# Fitting a nanobody to the molybdopterin synthase sulfur carrier subunit

How does a binder cover oily side chains while satisfying the polar groups beside them? That is the problem posed by this site on the molybdopterin synthase sulfur carrier subunit from Gammaproteobacteria, where nonpolar strands meet loops bearing histidine, glutamate and proline. All structures and binding outcomes here are computed, not measured.

Target sequence: MVQLQFFASIREALGVGDEQLELPEDVRTVMELRYWLQQRSANWDQALSGTNILTAINHELVQGDANITDGDEIAWFPPVTGG

Starting nanobody: QVQLVESGGGLVQAGGSLRLSCAVSGRTDSINGVGWFRQAPGKEREFVATILYSNDFTLYADSVKGRFTISRDTAKNMVFLQMNSLKIEDTALYYCAVDEGDDGGPAIEAEAYNYWGQGTQVTVSS

Predicted starting complex, target first:
Amino acid sequence: MVQLQFFASIREALGVGDEQLELPEDVRTVMELRYWLQQRSANWDQALSGTNILTAINHELVQGDANITDGDEIAWFPPVTGG
Amino acid sequence: QVQLVESGGGLVQAGGSLRLSCAVSGRTDSINGVGWFRQAPGKEREFVATILYSNDFTLYADSVKGRFTISRDTAKNMVFLQMNSLKIEDTALYYCAVDEGDDGGPAIEAEAYNYWGQGTQVTVSS
Repeated sequence: MVQLQFFASIREALGVGDEQLELPEDVRTVMELRYWLQQRSANWDQALSGTNILTAINHELVQGDANITDGDEIAWFPPVTGG
Repeated sequence: QVQLVESGGGLVQAGGSLRLSCAVSGRTDSINGVGWFRQAPGKEREFVATILYSNDFTLYADSVKGRFTISRDTAKNMVFLQMNSLKIEDTALYYCAVDEGDDGGPAIEAEAYNYWGQGTQVTVSS
């Protein structure tokens, strides 16, 4: 089981801020998980398609791809522009 | 207006610890989060950590992972940065800053922060 979190415009587009998920059998990395989530619907695909989306694993920013395992907390959020 | 005052900086030996404090005052009802940034001489201001006010979500730069902890005391309007296992490269002027963005997400870019403190110097010696 992993804990997913979505913030800002991603949370608004999806209508959910968090989700607990049993990792699919063939998903081992955060980019594989993002792609798998994008296959749920056109809305999920669009919400997670941005090239500037930031990812955190267990409260730390991730650069590029990273391995994930049970018990991980994974967050996606857009870059914040000045308000 | 929001006003920020940092304290707790100083000189510390490598491997030591310091706790920085950020006193937040003024109109605090619109705050999305508080972040810590640092700037070493000749370098750009660097993101260190942030905490969201809505749910206390925390986020850390990779360079400080496992060594620094951001927290807050809601009753005193204080945000803290506990710095452990300090290294010479942690030497910098440390700023706290307020993000008043209304999107509810963490902010890692200095340009997203609306109000800044004066900074407190941290110097790590060998």

Residues are numbered sequentially along each chain, not by an antibody scheme. Each round makes swaps in the parent, the best binder so far, and is judged against it.

## Round 1: L59Q and A107V

Q: The binder's Leu59, in CDR2, rests on target Glu60, Leu61 and Phe77, while its Ala107, in CDR3, grazes target Val80. What is the predicted effect of L59Q with A107V?

A: Negative. No reliable pose emerges. A polar amide may suit this oily patch poorly, but either swap could be responsible.

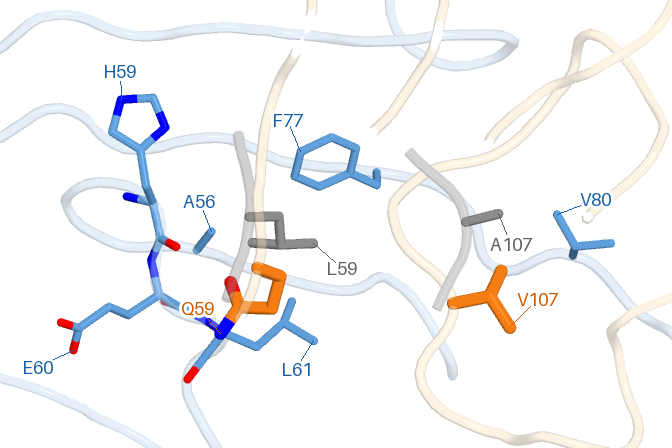
L59Q and A107V near target Leu61, Phe77 and Val80, with old side chains gray, new ones orange and target residues blue. Each close-up shows one of several predicted models, with close polar atoms joined by dashes; the text goes by what most predictions agree on, which may be fewer bonds.

## Round 2: L59F and G105N

Q: L59F puts a ring in place of that same leucine, and G105N replaces a CDR3 glycine that brushes target Phe7 and Ala8. Is predicted affinity enhanced?

A: No, diminished, and the binding mode is uncertain. Both swaps add bulk, so crowding is plausible at either position.

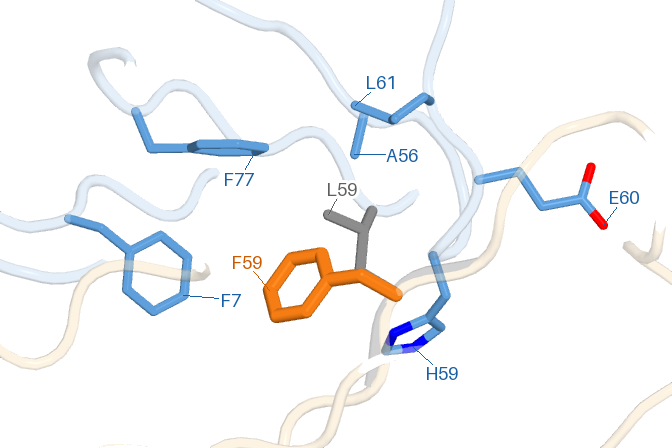
L59F, laid onto the parent's pose, near target Glu60, Leu61 and Phe77.

## Round 3: L59F

Q: Here L59F alone replaces the leucine lying on target Glu60, Leu61 and Phe77. Would dropping it mean missing a better predicted binder?

A: No, predicted binding declines, again without a dependable pose. Oiliness is apparently not enough, and the rigid ring may not fit.

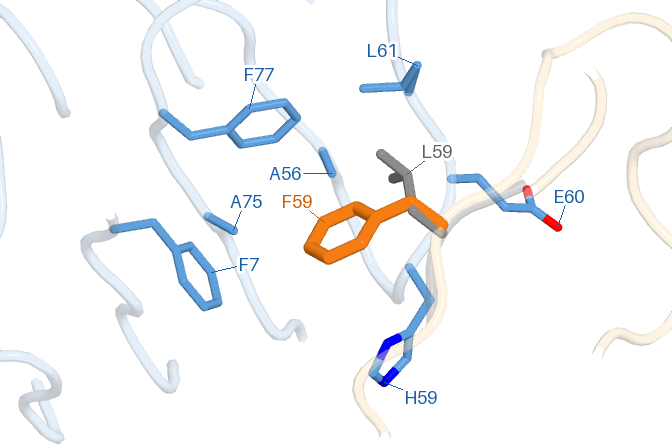
L59F beside target Glu60, Leu61 and Phe77.

## Round 4: G105E and I108F

Q: In CDR3, Gly105 skims target Phe7 and Ala8, and Ile108 sits against target Leu54 and Leu61. Is G105E with I108F worth pursuing?

A: No, it is predicted to bind worse and has no convincing placement. A charge beside nonpolar residues or an oversized ring could each explain this.

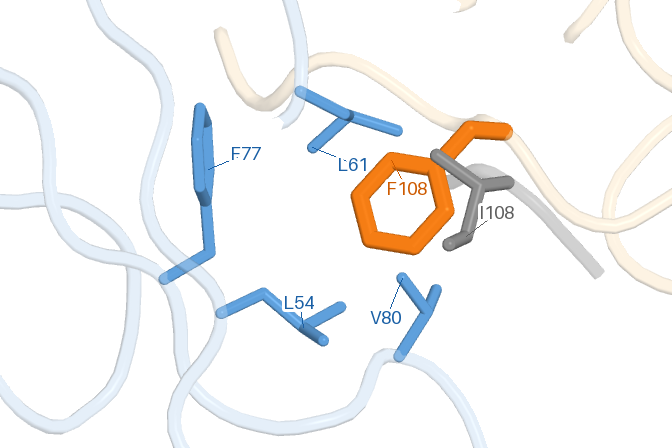
I108F near target Leu54, Leu61 and Phe77.

## Round 5: L59N

Q: L59N sets an amide of roughly leucine's shape against target Glu60, Leu61 and Phe77. Is predicted binding better or worse?

A: Worse than the parent, with no trustworthy pose. Since the size is similar, the likely cost is shielding a polar group from water against a greasy surface.

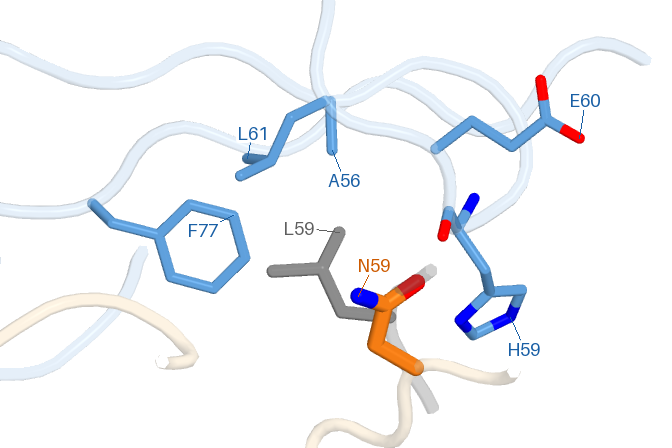
L59N beside target Glu60, Leu61 and Phe77.

## Round 6: F57Y

Q: The binder's Phe57, in CDR2, lies across target Gln5, Phe7, His59 and Ala75. What does F57Y do to predicted binding?

A: It improves it, and this variant becomes the parent. Tyr57 keeps target Gln5, Phe7 and His59 but leaves Ala75. A hydroxyl may suit this partly polar spot, though no new hydrogen bond appears to explain the gain.

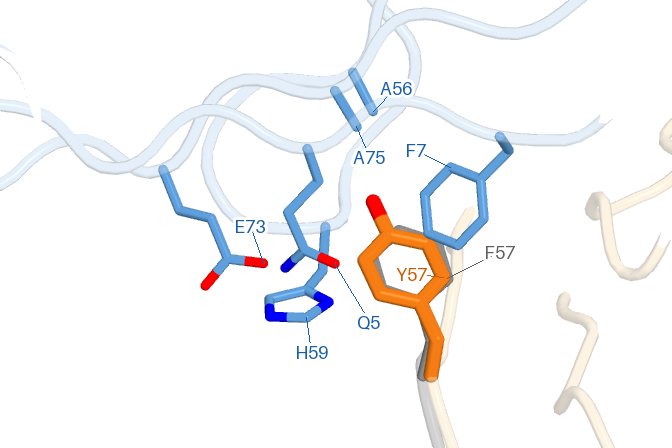
F57Y among target Gln5, Phe7, His59 and Glu73.

## Round 7: L59V

Q: In this parent, Leu59 touches target His59, Glu60, Leu61 and Phe77. Does L59V enhance predicted affinity?

A: No, it is comparable, so the parent stays. Val59 holds target Leu61 and Phe77, and the binder's Ile108 now reaches that phenylalanine too. The nonpolar contacts seem to be the ones that matter at position 59.

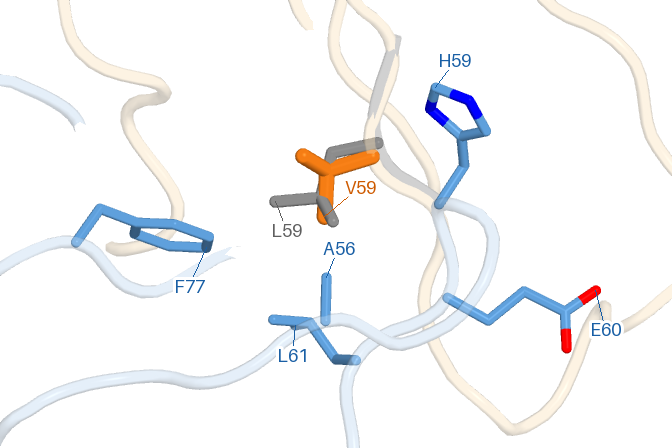
L59V against target Leu61 and Phe77.

## Round 8: D99P

Q: The binder's Asp99, in CDR3, has no lasting contact with the target. Would discarding D99P forfeit a predicted gain?

A: No, modelled binding is about the same, and the swap is left behind. Pro99 makes no steady contact either, and the binder's Asp103 slips off target Ala8 at no apparent cost.

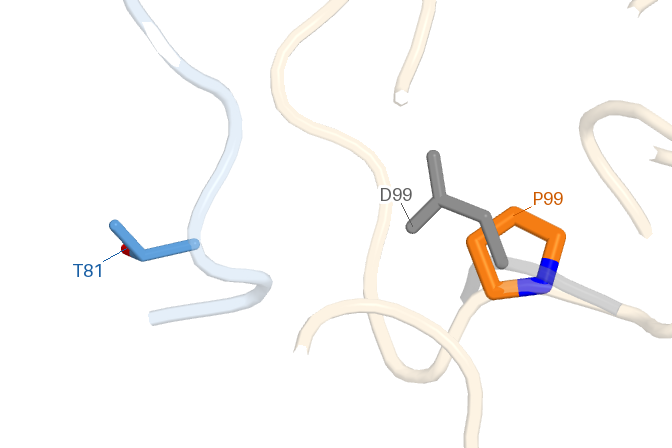
D99P with target Thr81.

## Round 9: L59V and I108V

Q: The binder's Leu59 covers target His59, Glu60, Leu61 and Phe77, and its Ile108 meets target Leu54 and Leu61. Is shortening both, with L59V and I108V, worth pursuing?

A: Yes, it is predicted to bind better, and both swaps carry forward. Each valine settles on target Leu61 and Phe77. Because L59V alone was neutral, the gain comes from I108V or from the pairing, perhaps because smaller side chains share the patch more comfortably.

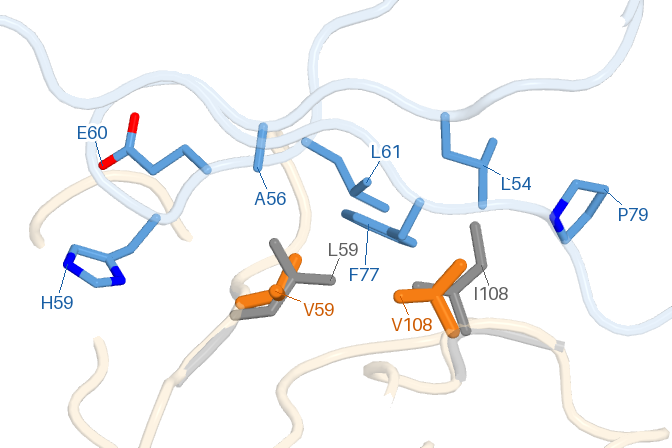
L59V and I108V around target Leu54, Leu61 and Phe77.

## Round 10: G104I

Q: The binder's Gly104, in CDR3, only brushes target Phe7. Is G104I expected to bind better or worse?

A: Better, making it the new parent. Ile104 and the binder's Ala107 both lean on target Val80, while Asp103 trades target Ala8 for a salt bridge with target Arg11. The binder's framework Phe47 loses target Leu61. The gain may reflect a rearranged loop as much as added nonpolar surface.

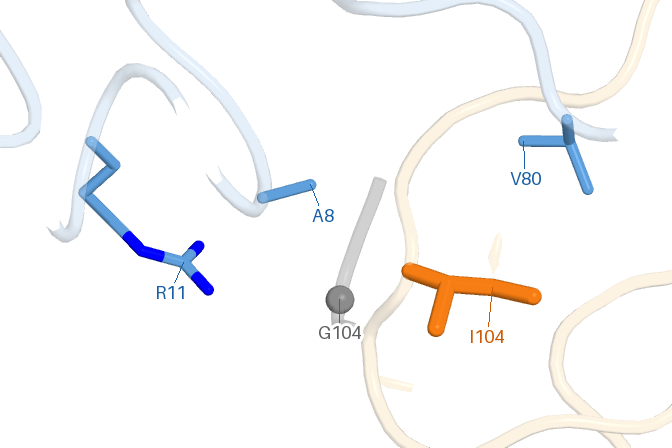
G104I near target Ala8, Arg11 and Val80.

## Round 11: Y57S and V59M

Q: The binder's Tyr57 rests on target Phe7 and His59, and its Val59 on target Leu61 and Phe77. What is the predicted effect of Y57S with V59M?

A: Strongly negative, with no credible pose. Serine gives up the ring's broad surface and methionine may be too long, but their effects cannot be separated.

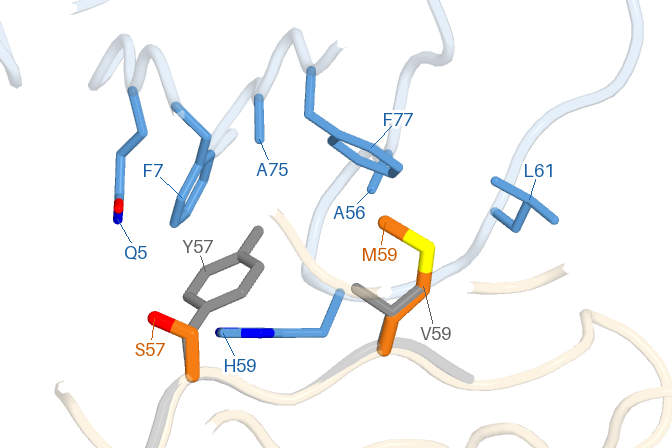
Y57S and V59M, laid onto the parent's pose, near target Phe7, His59, Leu61 and Phe77.

## Round 12: P106L and A112T

Q: In CDR3, Pro106 contacts target Phe7 and Phe77, and Ala112 contacts target Val80 and Thr81. Do P106L and A112T enhance predicted affinity?

A: Yes, and both enter the parent. Thr112 keeps alanine's partners. Leu106 lies on target Leu54 and Phe77 and forms backbone hydrogen bonds with target Pro78 and Val80. Unlike proline, leucine has a backbone NH to donate, which may help, although this round cannot divide the credit.

Elsewhere, the binder's Tyr57 hydrogen-bonds to target Glu73, its Leu52 reaches target Phe77, and its Phe47 regains target Leu61. The salt bridge to target Arg11 disappears, as does Ile104's contact with target Val80.

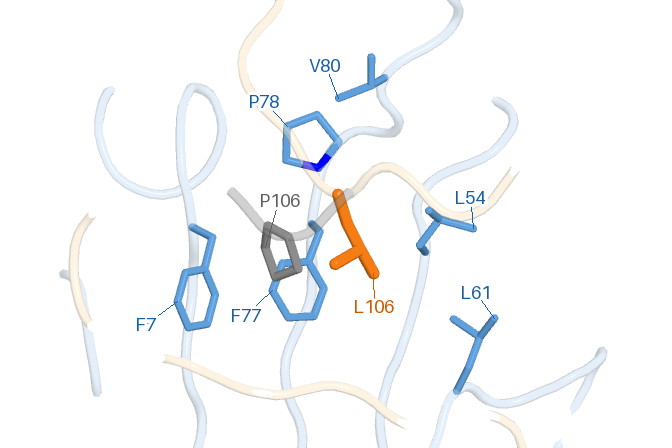
P106L among target Leu54, Phe77, Pro78 and Val80.

## Round 13: G105N and L106V

Q: The binder's Gly105 lightly touches target Ala8, Pro78 and Val80, while Leu106 covers target Leu54 and Phe77 and holds those backbone bonds. Would skipping G105N with L106V mean missing a better predicted binder?

A: No, predicted binding falls sharply. Asn105 meets target Ala8, and Val106 sits on target Phe7 and Phe77 without leucine's backbone bonds. The binder's Ile104 bonds instead to the backbone of target Ala8, its Asp103 nears the like-charged target Glu12, and CDR2 loses some contacts. Either swap might be displacing the loop.

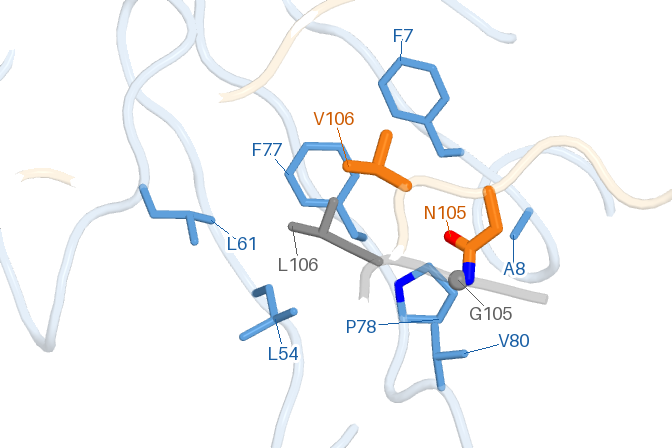
G105N and L106V near target Phe7, Ala8 and Phe77.

## Round 14: L106P

Q: L106P restores proline where the binder's leucine engages target Leu54, Phe77, Pro78 and Val80, leaving Thr112 in place. Is it worth pursuing?

A: No, it is predicted to bind far worse. The pose shifts, Pro106 returns to target Phe7 and Phe77, and its backbone bonds vanish, along with Tyr57's bond to target Glu73. The restored salt bridge to target Arg11 and a bond from Thr112 to target Val80's backbone do not compensate. This points to leucine as the main source of the round 12 gain.

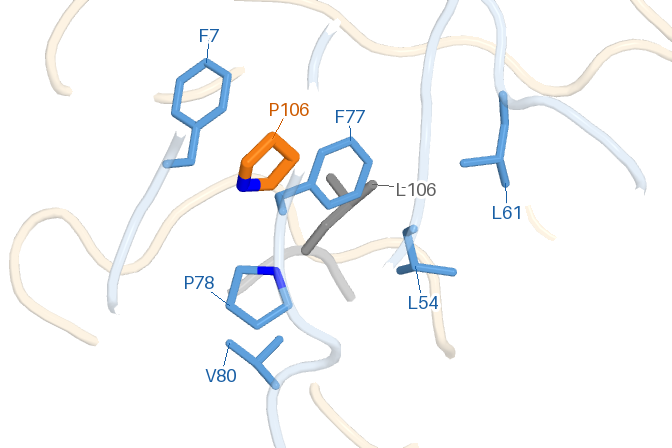
L106P near target Phe7, Phe77, Pro78 and Val80.

## Round 15: Y57L and L106W

Q: The binder's Tyr57 now spans target Phe7, His59, Ala75 and Phe77 and bonds to target Glu73. Its Leu106 lies on target Leu54 and Phe77. Is predicted binding better or worse with Y57L and L106W?

A: Far worse, and no pose is dependable. Y57L removes both ring and hydroxyl, while tryptophan may overfill the space at 106. Neither can be blamed alone.

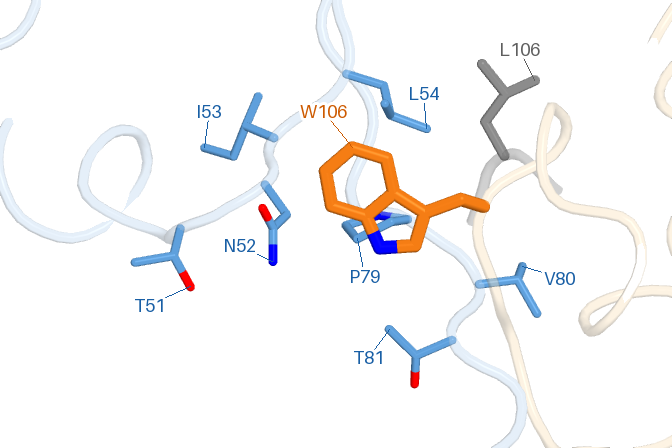
L106W, laid onto the parent's pose, near target Leu54, Pro79 and Val80.

## Round 16: L106V

Q: L106V alone shortens the side chain on target Leu54 and Phe77, at the residue that bonds to target Pro78 and Val80. What is its predicted effect?

A: Strongly negative, with no reliable pose, so valine needs no help from G105N to do harm. Valine has a backbone NH too, which suggests that leucine's reach and shape are also needed to seat the loop.

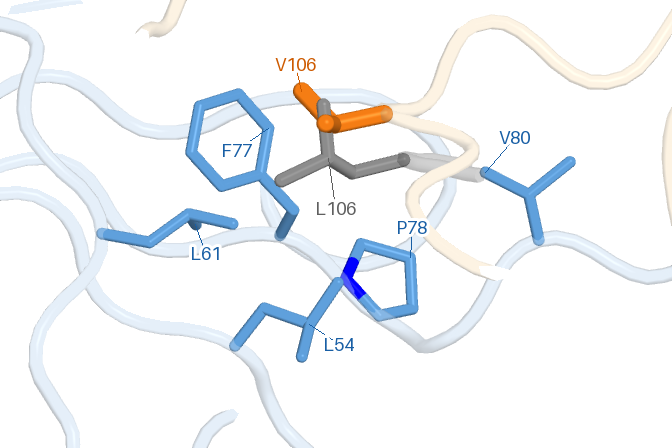
L106V near target Leu54, Phe77, Pro78 and Val80.

## What this target wants

The best design comes from round 12 and carries F57Y, L59V, G104I, P106L, I108V and A112T. It is predicted to bind far better than the start, with a confidently modelled interface.

Final nanobody: QVQLVESGGGLVQAGGSLRLSCAVSGRTDSINGVGWFRQAPGKEREFVATILYSNDYTVYADSVKGRFTISRDTAKNMVFLQMNSLKIEDTALYYCAVDEGDDIGLAVEAETYNYWGQGTQVTVSS

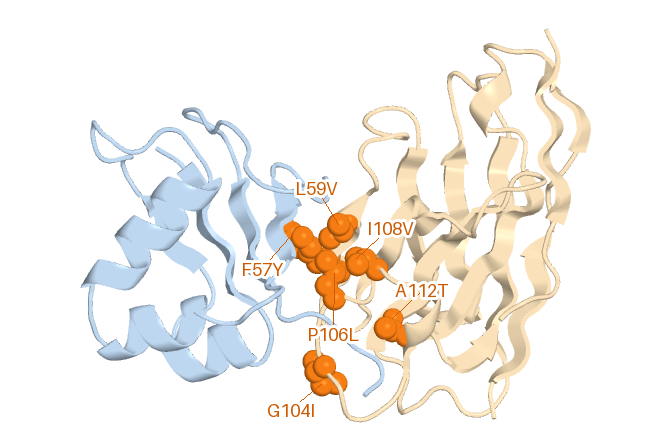
The final complex, with the target pale blue, the binder pale orange and side chains that differ from the start as orange spheres.

The predictions favor compact aliphatic side chains over target Leu54, Leu61 and Phe77, with valines at binder positions 59 and 108 and leucine at 106. At binder position 57 they favor tyrosine, whose ring covers target Phe7 and His59 while its hydroxyl can reach Glu73.

Backbone bonds flank this core, from binder Tyr60 to target His59 and Leu61, and from binder Leu106 to target Pro78 and Val80. Small binder residues at 107 and 112 cover target Val80. Ile104 helped when introduced, though its direct contact does not persist.

The predictions argue against asparagine or phenylalanine at binder position 59, proline or valine at 106, and chasing the salt bridge to target Arg11 at the expense of the core. Replacing binder Gly105, removing the ring at 57 and enlarging 108 also fared poorly, but only alongside other swaps, so those cautions are less certain.